Engineer: The target is a DUF6266 family protein from Butyricimonas: MATRKSLFDCFSGKLGNVVLYTRFGKGFVRICPTRVNNPRTELQMFYRARLRRVNTFYSAVRQTPLAEIWRAAAREVNTGANVLFNKMNIRAFNGEKGIFYDRLHFTTGSLPLAEEMRVRRLSEREVLLTWKNIAVLNKDRKWDRLLVIVMMENDLFDVILPKVPGSMRWDEEAVVCLPEGVKEVKYLYCAFVSGNWDKCSDNQFLEIPDSAESVR

The starting design is a 68-residue minibinder: NDEEEEEKAKKLAEKLLKEFREEFGDNEPKALAYISSELMKEGFPRSIMMRVLKKMFSPEDLKEVFGQ

In silico complex, binder last:
Amino acid sequence: MATRKSLFDCFSGKLGNVVLYTRFGKGFVRICPTRVNNPRTELQMFYRARLRRVNTFYSAVRQTPLAEIWRAAAREVNTGANVLFNKMNIRAFNGEKGIFYDRLHFTTGSLPLAEEMRVRRLSEREVLLTWKNIAVLNKDRKWDRLLVIVMMENDLFDVILPKVPGSMRWDEEAVVCLPEGVKEVKYLYCAFVSGNWDKCSDNQFLEIPDSAESVR
Amino acid sequence: NDEEEEEKAKKLAEKLLKEFREEFGDNEPKALAYISSELMKEGFPRSIMMRVLKKMFSPEDLKEVFGQ
Repeated sequence: MATRKSLFDCFSGKLGNVVLYTRFGKGFVRICPTRVNNPRTELQMFYRARLRRVNTFYSAVRQTPLAEIWRAAAREVNTGANVLFNKMNIRAFNGEKGIFYDRLHFTTGSLPLAEEMRVRRLSEREVLLTWKNIAVLNKDRKWDRLLVIVMMENDLFDVILPKVPGSMRWDEEAVVCLPEGVKEVKYLYCAFVSGNWDKCSDNQFLEIPDSAESVR
Repeated sequence: NDEEEEEKAKKLAEKLLKEFREEFGDNEPKALAYISSELMKEGFPRSIMMRVLKKMFSPEDLKEVFGQ
């Protein structure tokens, strides 16, 4: 009974039941025909889901090395790392199910972004990133290391940092080895981090080309 | 403890340096930047990482990669 069907029921024509609330607790079945005009209830559920999901996302990021980046950024603005993270990421979550992947922040910081960042598929498991170092980038940033981040599209928001052998900002290109067993990596996020990880850039969002496009 | 953690970081750094030189040749500043980032990815404390790297790389390379 509880099912994705219930989700269908929720958006295809409810009931609504009341369902929505009915399941809330007590007062609700009172008269089931309780005001089923649910715009306010739907908004409350929307914001609650949004908050829950960003917290789950933070928990996943916290278990990776990226946690240090958020702790450092939060210290600079005298707030908690979770507060900063949630503030920056909450608008990426569209209620219970949707994600605006281009709004996700895995990193934050003041290091410069690369210009003309592009991705091209080399094989089933390898992609090539290329970028340009334009006049803003000075010589003391040439050794910043490229970080690449992949998030699995699942309810756990598993975050993976793929291997990027030997790729620095100065190189203007990098081969990224996609994780084994991951069939549907659609999005990459990339950033630059200083060698000791005391500074980082914001992430840049990239869509990985379909392999059919690359093969033509 | 710190001694054990430093020894683990040293062994990993030496392994990474050997692998880096085999794959990319001799480029000490680039090797330093690579290894430091890999140690941070492994979760080593920054202070321990710096102690290890100061023993493996010249002051000139440390300055080029980390600045003053």

How does it sit?

Analyst: The structures and binding changes here are all computed predictions, unconfirmed by measurement. Binder helix 2 supplies most of the interface. Its Pro29, Lys30 and Ala33 cover a patch formed by target Trp143 and Met168, and Lys30 pairs with target Asp171. Binder Tyr34 and Glu38 meet target Arg145, while binder Ser36, Ser37, Met40 and Lys41 line the target's Gly195 to Trp197 loop. Helices 3 and 4 also touch that loop, and add salt bridges from binder Arg46 to target Glu68 and from binder Glu64 to target Lys142.

Engineer: What does Y34M/E38Q do to affinity?

Analyst: Predicted affinity falls sharply. In the parent, binder Tyr34 rests against target Arg145 and Gly166, and binder Glu38 pairs with that arginine. The mutant removes ring and charge together and cannot be placed reliably on the target, so their effects remain entangled.

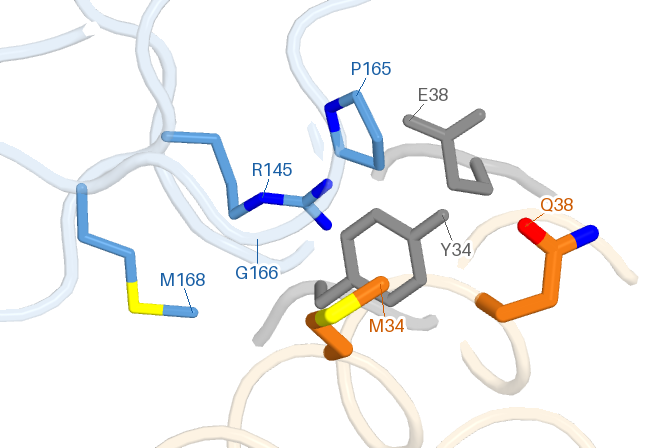
Y34M/E38Q near target Arg145 and Gly166, with old side chains gray, new ones orange and target residues blue. Throughout, dashed lines are the polar contacts of just the one model drawn; the discussion ignores those that don't recur across predictions.

Engineer: Would M40S/K41L compromise the binder's hold?

Analyst: Yes, a weaker hold is predicted. Binder Ser40 keeps methionine's contact with target Trp197 but loses Asn196. Binder Leu41 removes a positive charge beside target Arg145 and touches Pro65 as well as Trp197. That looks helpful, so the lost packing may matter, but the contacts do not settle it.

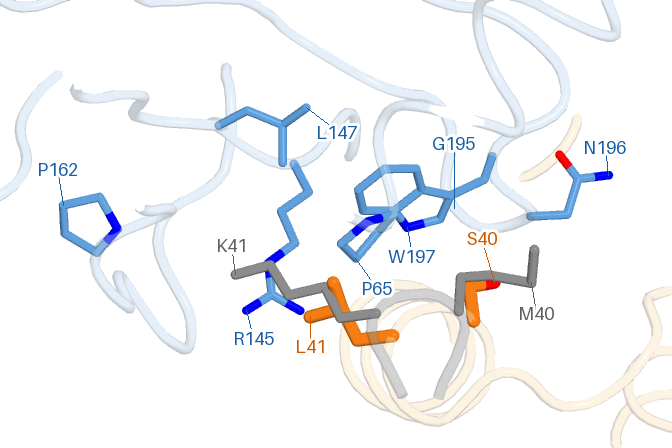
M40S/K41L beside target Pro65, Arg145, Asn196 and Trp197.

Engineer: Is binding worse or better with K41M/F66L?

Analyst: Better, as modelled, and this becomes the parent. Binder Met41 sheds lysine's charge near target Arg145 and spans target Pro65, Leu161 and Trp197. A flexible, nonpolar chain plausibly suits that hydrophobic patch. Binder Leu66 keeps phenylalanine's contact with target Gly195 but leaves Asn196, and it may share the credit.

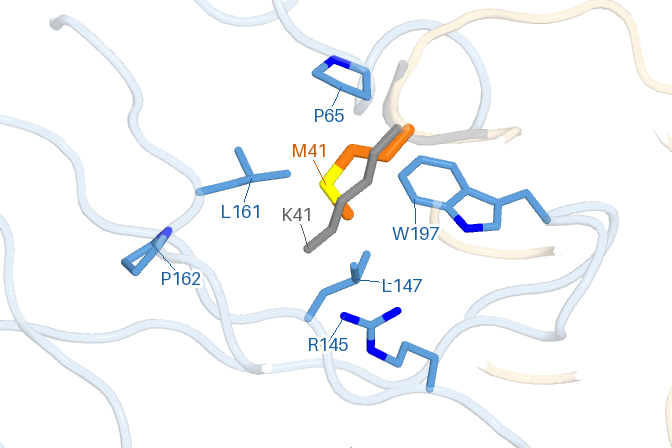
K41M among target Pro65, Arg145, Leu161 and Trp197.

Engineer: Summarise the binding consequence of S36I/M41L.

Analyst: Greatly reduced binding is predicted. Isoleucine cannot make binder Ser36's hydrogen bond to the backbone of target Gly195, and binder Ser37 loses its backbone bond there too. The branched side chain may hold the helix off the loop. Binder Leu41 also misses target Leu161, which methionine reaches.

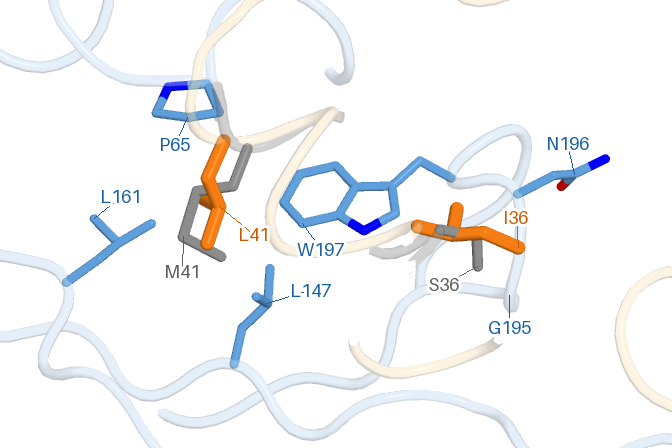
S36I/M41L with target Pro65, Leu161, Gly195 and Trp197.

Engineer: Verdict on F24I/S36T?

Analyst: Strongly detrimental, by prediction. Binder Phe24, in helix 1, only grazes target Pro165 and Gly166, and isoleucine finds no lasting contact. Binder Thr36 retains a hydroxyl, yet leans on target Arg145 instead of bonding to Gly195. Binder Ser37 loses its bonds to target Gly195 and Trp197, suggesting that even an extra methyl may disturb the fit.

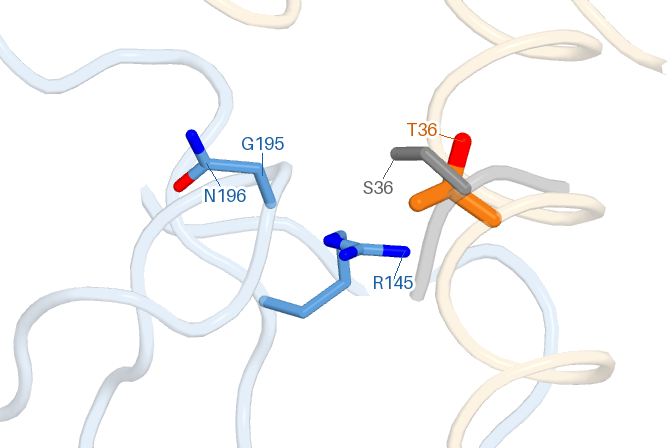
S36T beside target Arg145, Gly195 and Asn196.

Engineer: Does the binder bind better with N27Y/R46E?

Analyst: No, it is expected to bind worse. In a binder loop, Tyr27 lies against target Trp143, which asparagine only brushes. Binder Glu46 keeps arginine's contact with target Asn196 and adds a hydrogen bond. Those gains do not explain the decline, though a negative charge near target Glu68 and Asp198 could be unfavorable.

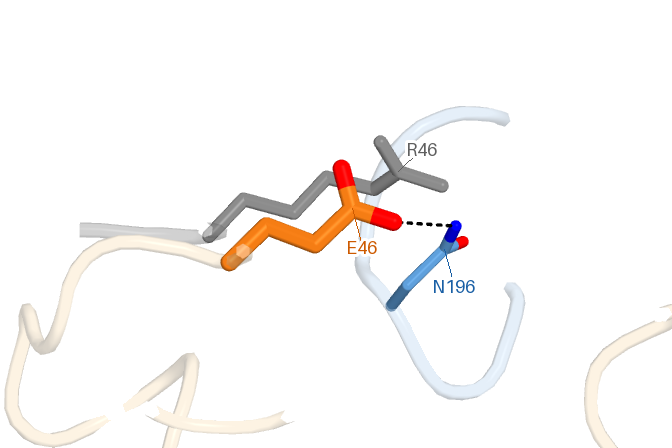
R46E next to target Asn196.

Engineer: Evaluate the effect of A33K/M41L on affinity.

Analyst: Computed affinity drops steeply, and no dependable bound arrangement emerges. Binder Ala33 tucks against target Trp143 and Met168, where a long, charged lysine probably fits badly. The mutant also replaces binder Met41 at the hydrophobic patch, so lysine cannot take all the blame.

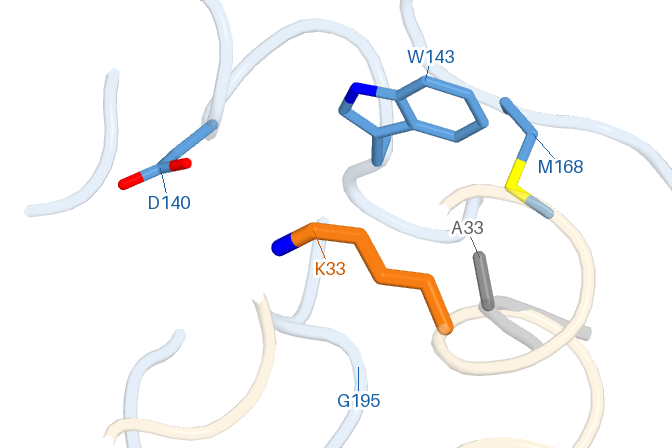
A33K with target Asp140, Trp143, Met168 and Gly195.

Engineer: Is K30H/V65L likely to loosen the hold?

Analyst: Yes, severely, according to the prediction. Binder His30 still touches target Trp143 and Met168, but loses lysine's salt bridge to Asp171 and its bond to the Gly166 backbone. Histidine is shorter and mostly neutral, which would account for both losses. In helix 4, binder Leu65 also gives up valine's contact with target Trp143.

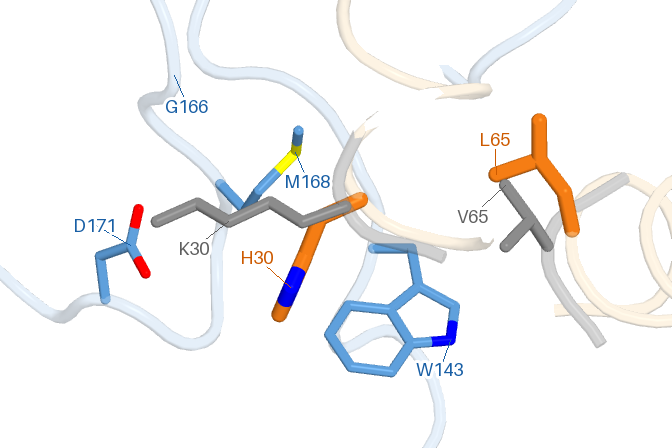
K30H/V65L around target Trp143, Gly166, Met168 and Asp171.

Engineer: Is binding better or worse with R46K/E64R?

Analyst: Much worse, as predicted. Binder Arg46 rests on target Asn196, whereas lysine only skims it and Asp198. Reversing the charge at binder position 64 removes the salt bridge to target Lys142 and the hydrogen bond to Trp143. Helices 3 and 4 thus both seem to lose support.

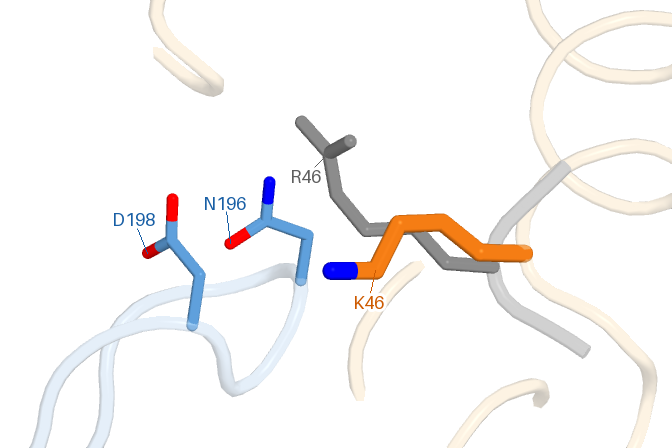
R46K near target Asn196 and Asp198.

Engineer: What is the consequence of P29L/L66S for binding?

Analyst: Predicted binding is essentially unaltered, and the parent stays. Binder Leu29 covers target Trp143 as proline does. Binder Ser66 trades leucine's packing against target Gly195 for a bond from its own backbone to target Arg141. Other contacts shift, including loss of the backbone bond between binder Ser37 and target Gly195, so gains and losses may cancel.

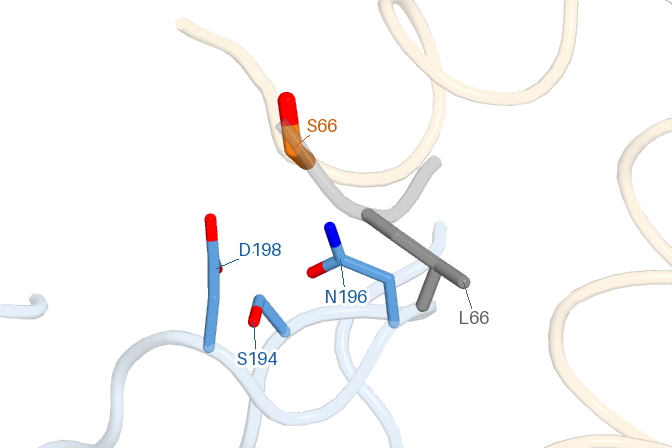
L66S near target Ser194, Asn196 and Asp198, with the old binder laid onto the new pose.

Engineer: Your verdict on K30M/S36L?

Analyst: Highly detrimental in the model, with no trustworthy placement of the binder. Methionine cannot reproduce binder Lys30's polar links to target Asp171 and Gly166, and leucine lacks the hydroxyl that binder Ser36 offers target Gly195. Losing both attachments is a likely explanation.

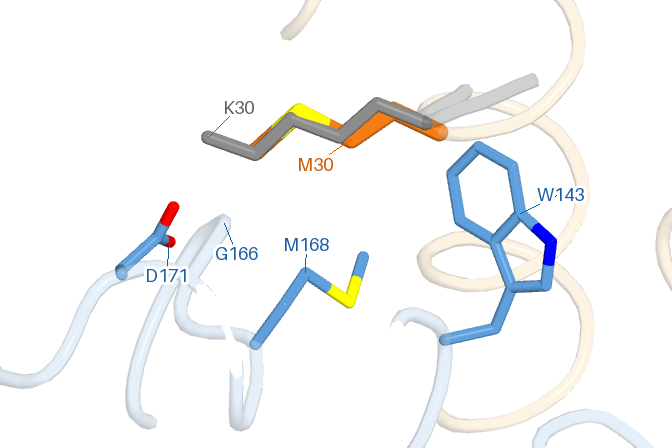
K30M beside target Trp143, Gly166, Met168 and Asp171.

Engineer: Does E38L/M41Q make it bind better?

Analyst: No, far worse binding is predicted. Binder Leu38 touches target Arg145 but cannot form glutamate's salt bridge, and binder Tyr34 slips off that arginine. Binder Gln41 bonds to target Arg145 and the Leu161 backbone, but keeps only Trp197 of methionine's packing partners. The new polar bonds apparently fail to compensate.

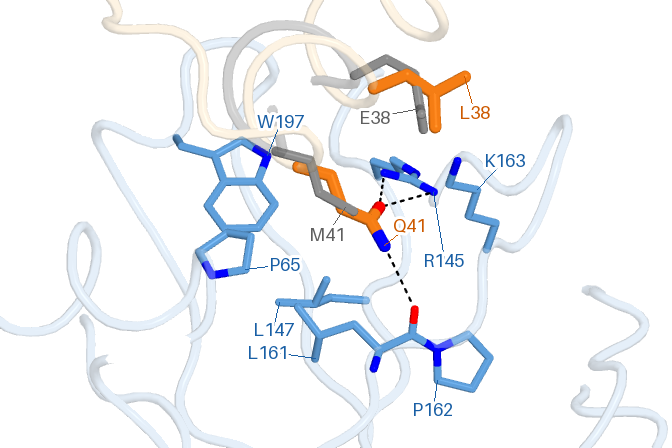
E38L/M41Q with target Pro65, Arg145, Leu161 and Trp197.

Engineer: How does A33T/L66Y affect affinity?

Analyst: Expected affinity decreases greatly. Binder Thr33 keeps alanine's contact with target Met168 but exchanges Trp143 for Arg145, while binder Tyr34 loses its packing and Glu38 its salt bridge at that arginine. Binder Tyr66 reaches target Asn196 as well as Gly195. Added bulk at either site may shift how helix 2 sits.

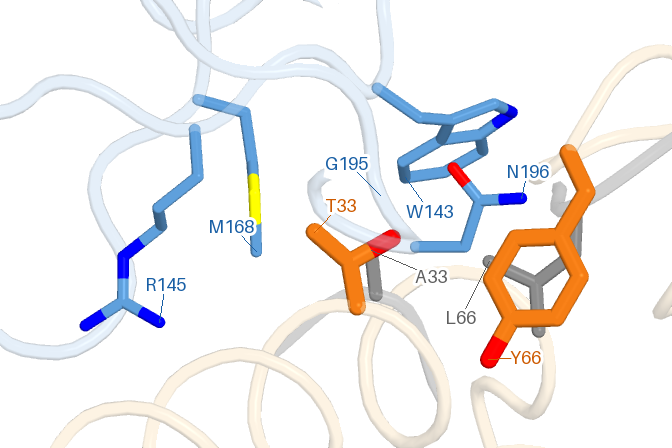
A33T/L66Y among target Trp143, Arg145, Met168, Gly195 and Asn196.

Engineer: Would S36A/M41L weaken the hold?

Analyst: Yes, the modelled hold weakens. Binder Ala36 loses serine's bond to target Gly195, binder Ser37 loses its backbone bond there, and binder Leu41 again misses target Leu161. The penalty is smaller than with S36I/M41L, which differs only at position 36, so bulk there appears to carry its own cost.

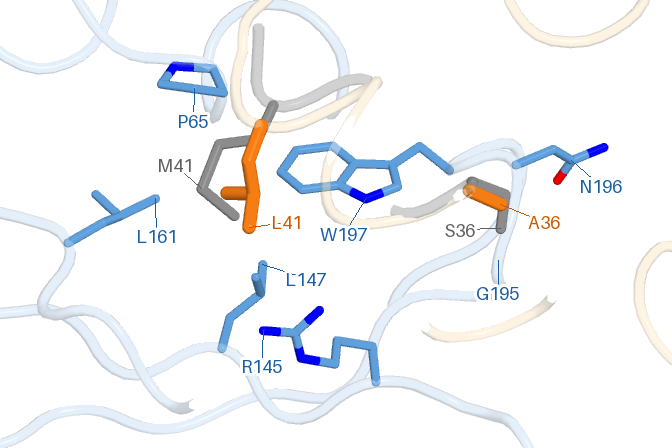
S36A/M41L near target Pro65, Leu161, Gly195 and Trp197.

Engineer: Worse or better with K30R/R46K?

Analyst: Worse, by prediction, although both charges are preserved. Binder Arg30 keeps lysine's links to target Asp171, Gly166 and Trp143 but leaves Met168. Binder Lys46 loses target Asn196 and sits near the like charge of target Arg75. Binder Glu64 also loses its bonds to target Lys142 and Trp143. Side-chain shape seems to matter alongside charge.

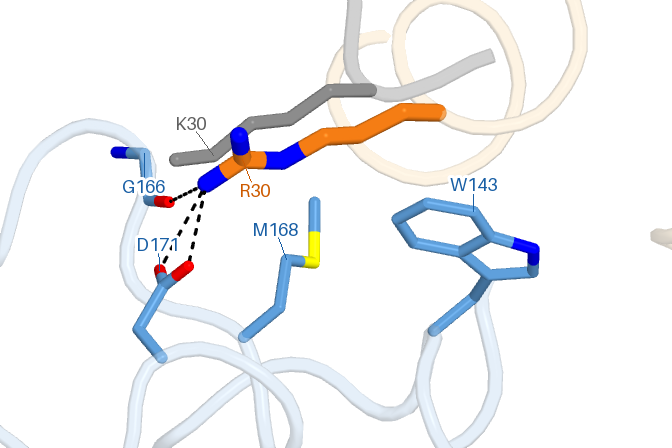
K30R with target Trp143, Gly166, Met168 and Asp171.

Engineer: Sum up what K30E/L66M does to binding.

Analyst: Reduced binding is expected. Binder Glu30 retains only target Trp143 among lysine's partners, and probably repels target Asp171. Binder Ser36 switches its bond from target Gly195 to Arg145. Binder Met66 adds packing and a backbone bond with target Asn196, apparently too little to offset the losses.

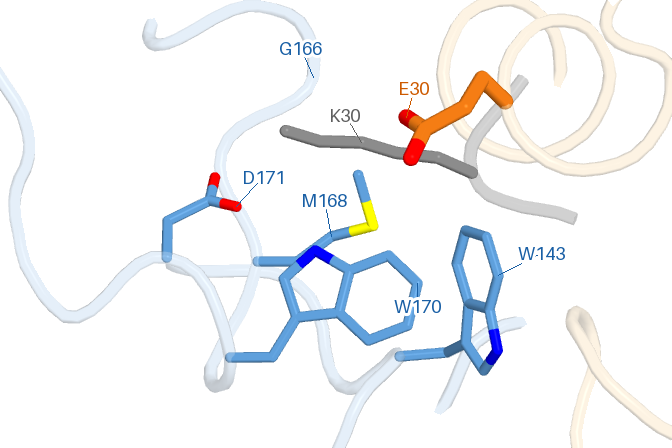
K30E near target Trp143, Gly166, Met168 and Asp171.

Engineer: Verdict on E38S/M40G?

Analyst: Beneficial, as computed, and this mutant becomes the parent. Binder Ser38 replaces the salt bridge to target Arg145 with a hydrogen bond. Binder Gly40 gives up methionine's packing against target Asn196 and only grazes Trp197. Meanwhile, binder Tyr34 bonds to target Arg145 through its backbone, and binder Lys30 engages target Pro165. Glycine usually destabilises helices, but the smaller residues may let this one settle more favorably. Neither substitution can be credited alone.

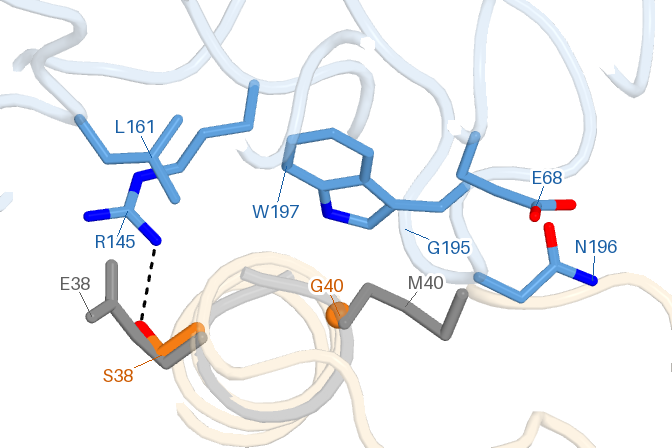
E38S/M40G beside target Arg145, Asn196 and Trp197.

Engineer: Does it bind better with P29A/Y34K?

Analyst: No, the prediction is far worse, with no reliable bound structure. In the parent, binder Pro29 rests on target Trp143, and binder Tyr34 lies against target Arg145 and Lys163. Lysine would put a positive charge beside those two basic residues and remove the ring, a plausible cause, though losing proline may contribute.

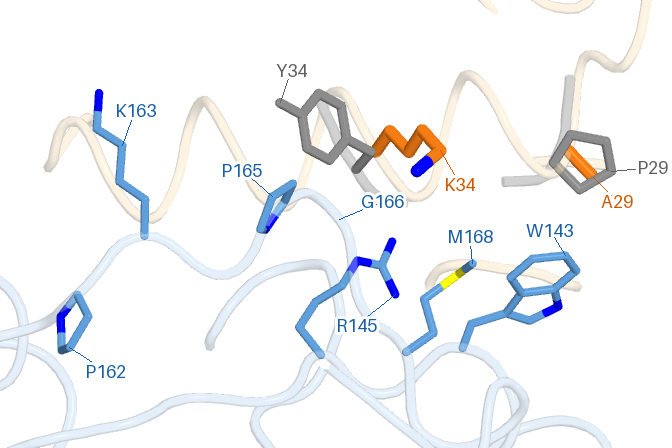
P29A/Y34K with target Trp143, Arg145 and Lys163.

Engineer: Which design comes out best overall?

Analyst: The one carrying E38S/M40G/K41M/F66L, which has a confidently modelled interface and is predicted to bind far better than the start: NDEEEEEKAKKLAEKLLKEFREEFGDNEPKALAYISSSLGMEGFPRSIMMRVLKKMFSPEDLKEVLGQ

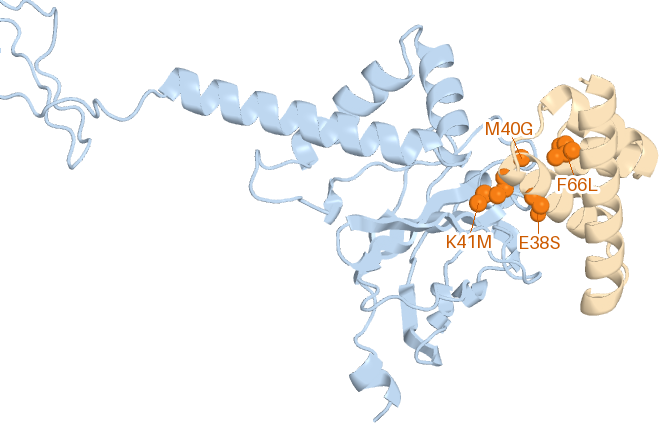
The whole final complex, with the target pale blue, the binder pale orange and side chains that differ from the start as orange spheres.

Engineer: What does this target want from a binder?

Analyst: The substitutions come in pairs, so preferences at single positions are inferences. Along binder helix 2, the predictions favor lysine at 30 to reach target Asp171, a small alanine at 33 against target Trp143 and Met168, and tyrosine at 34 over target Arg145. They favor serines at binder 36 and 37 against the backbone of target Gly195, and methionine at 41 to span target Pro65, Val159, Leu161 and Trp197. Serine at binder 38 and glycine at 40 help as a pair.

On the flanks, they favor keeping binder Arg46 near target Glu68 and Asn196, and binder Glu64 paired with target Lys142. Binder positions 29 and 66 show some tolerance. They argue against bulk at binder 33 or 36, against reversing the charge at 30, 46 or 64, and against giving up Tyr34 or Met41. Extra contacts alone are a poor guide, since several mutants gain them and are still predicted to bind worse.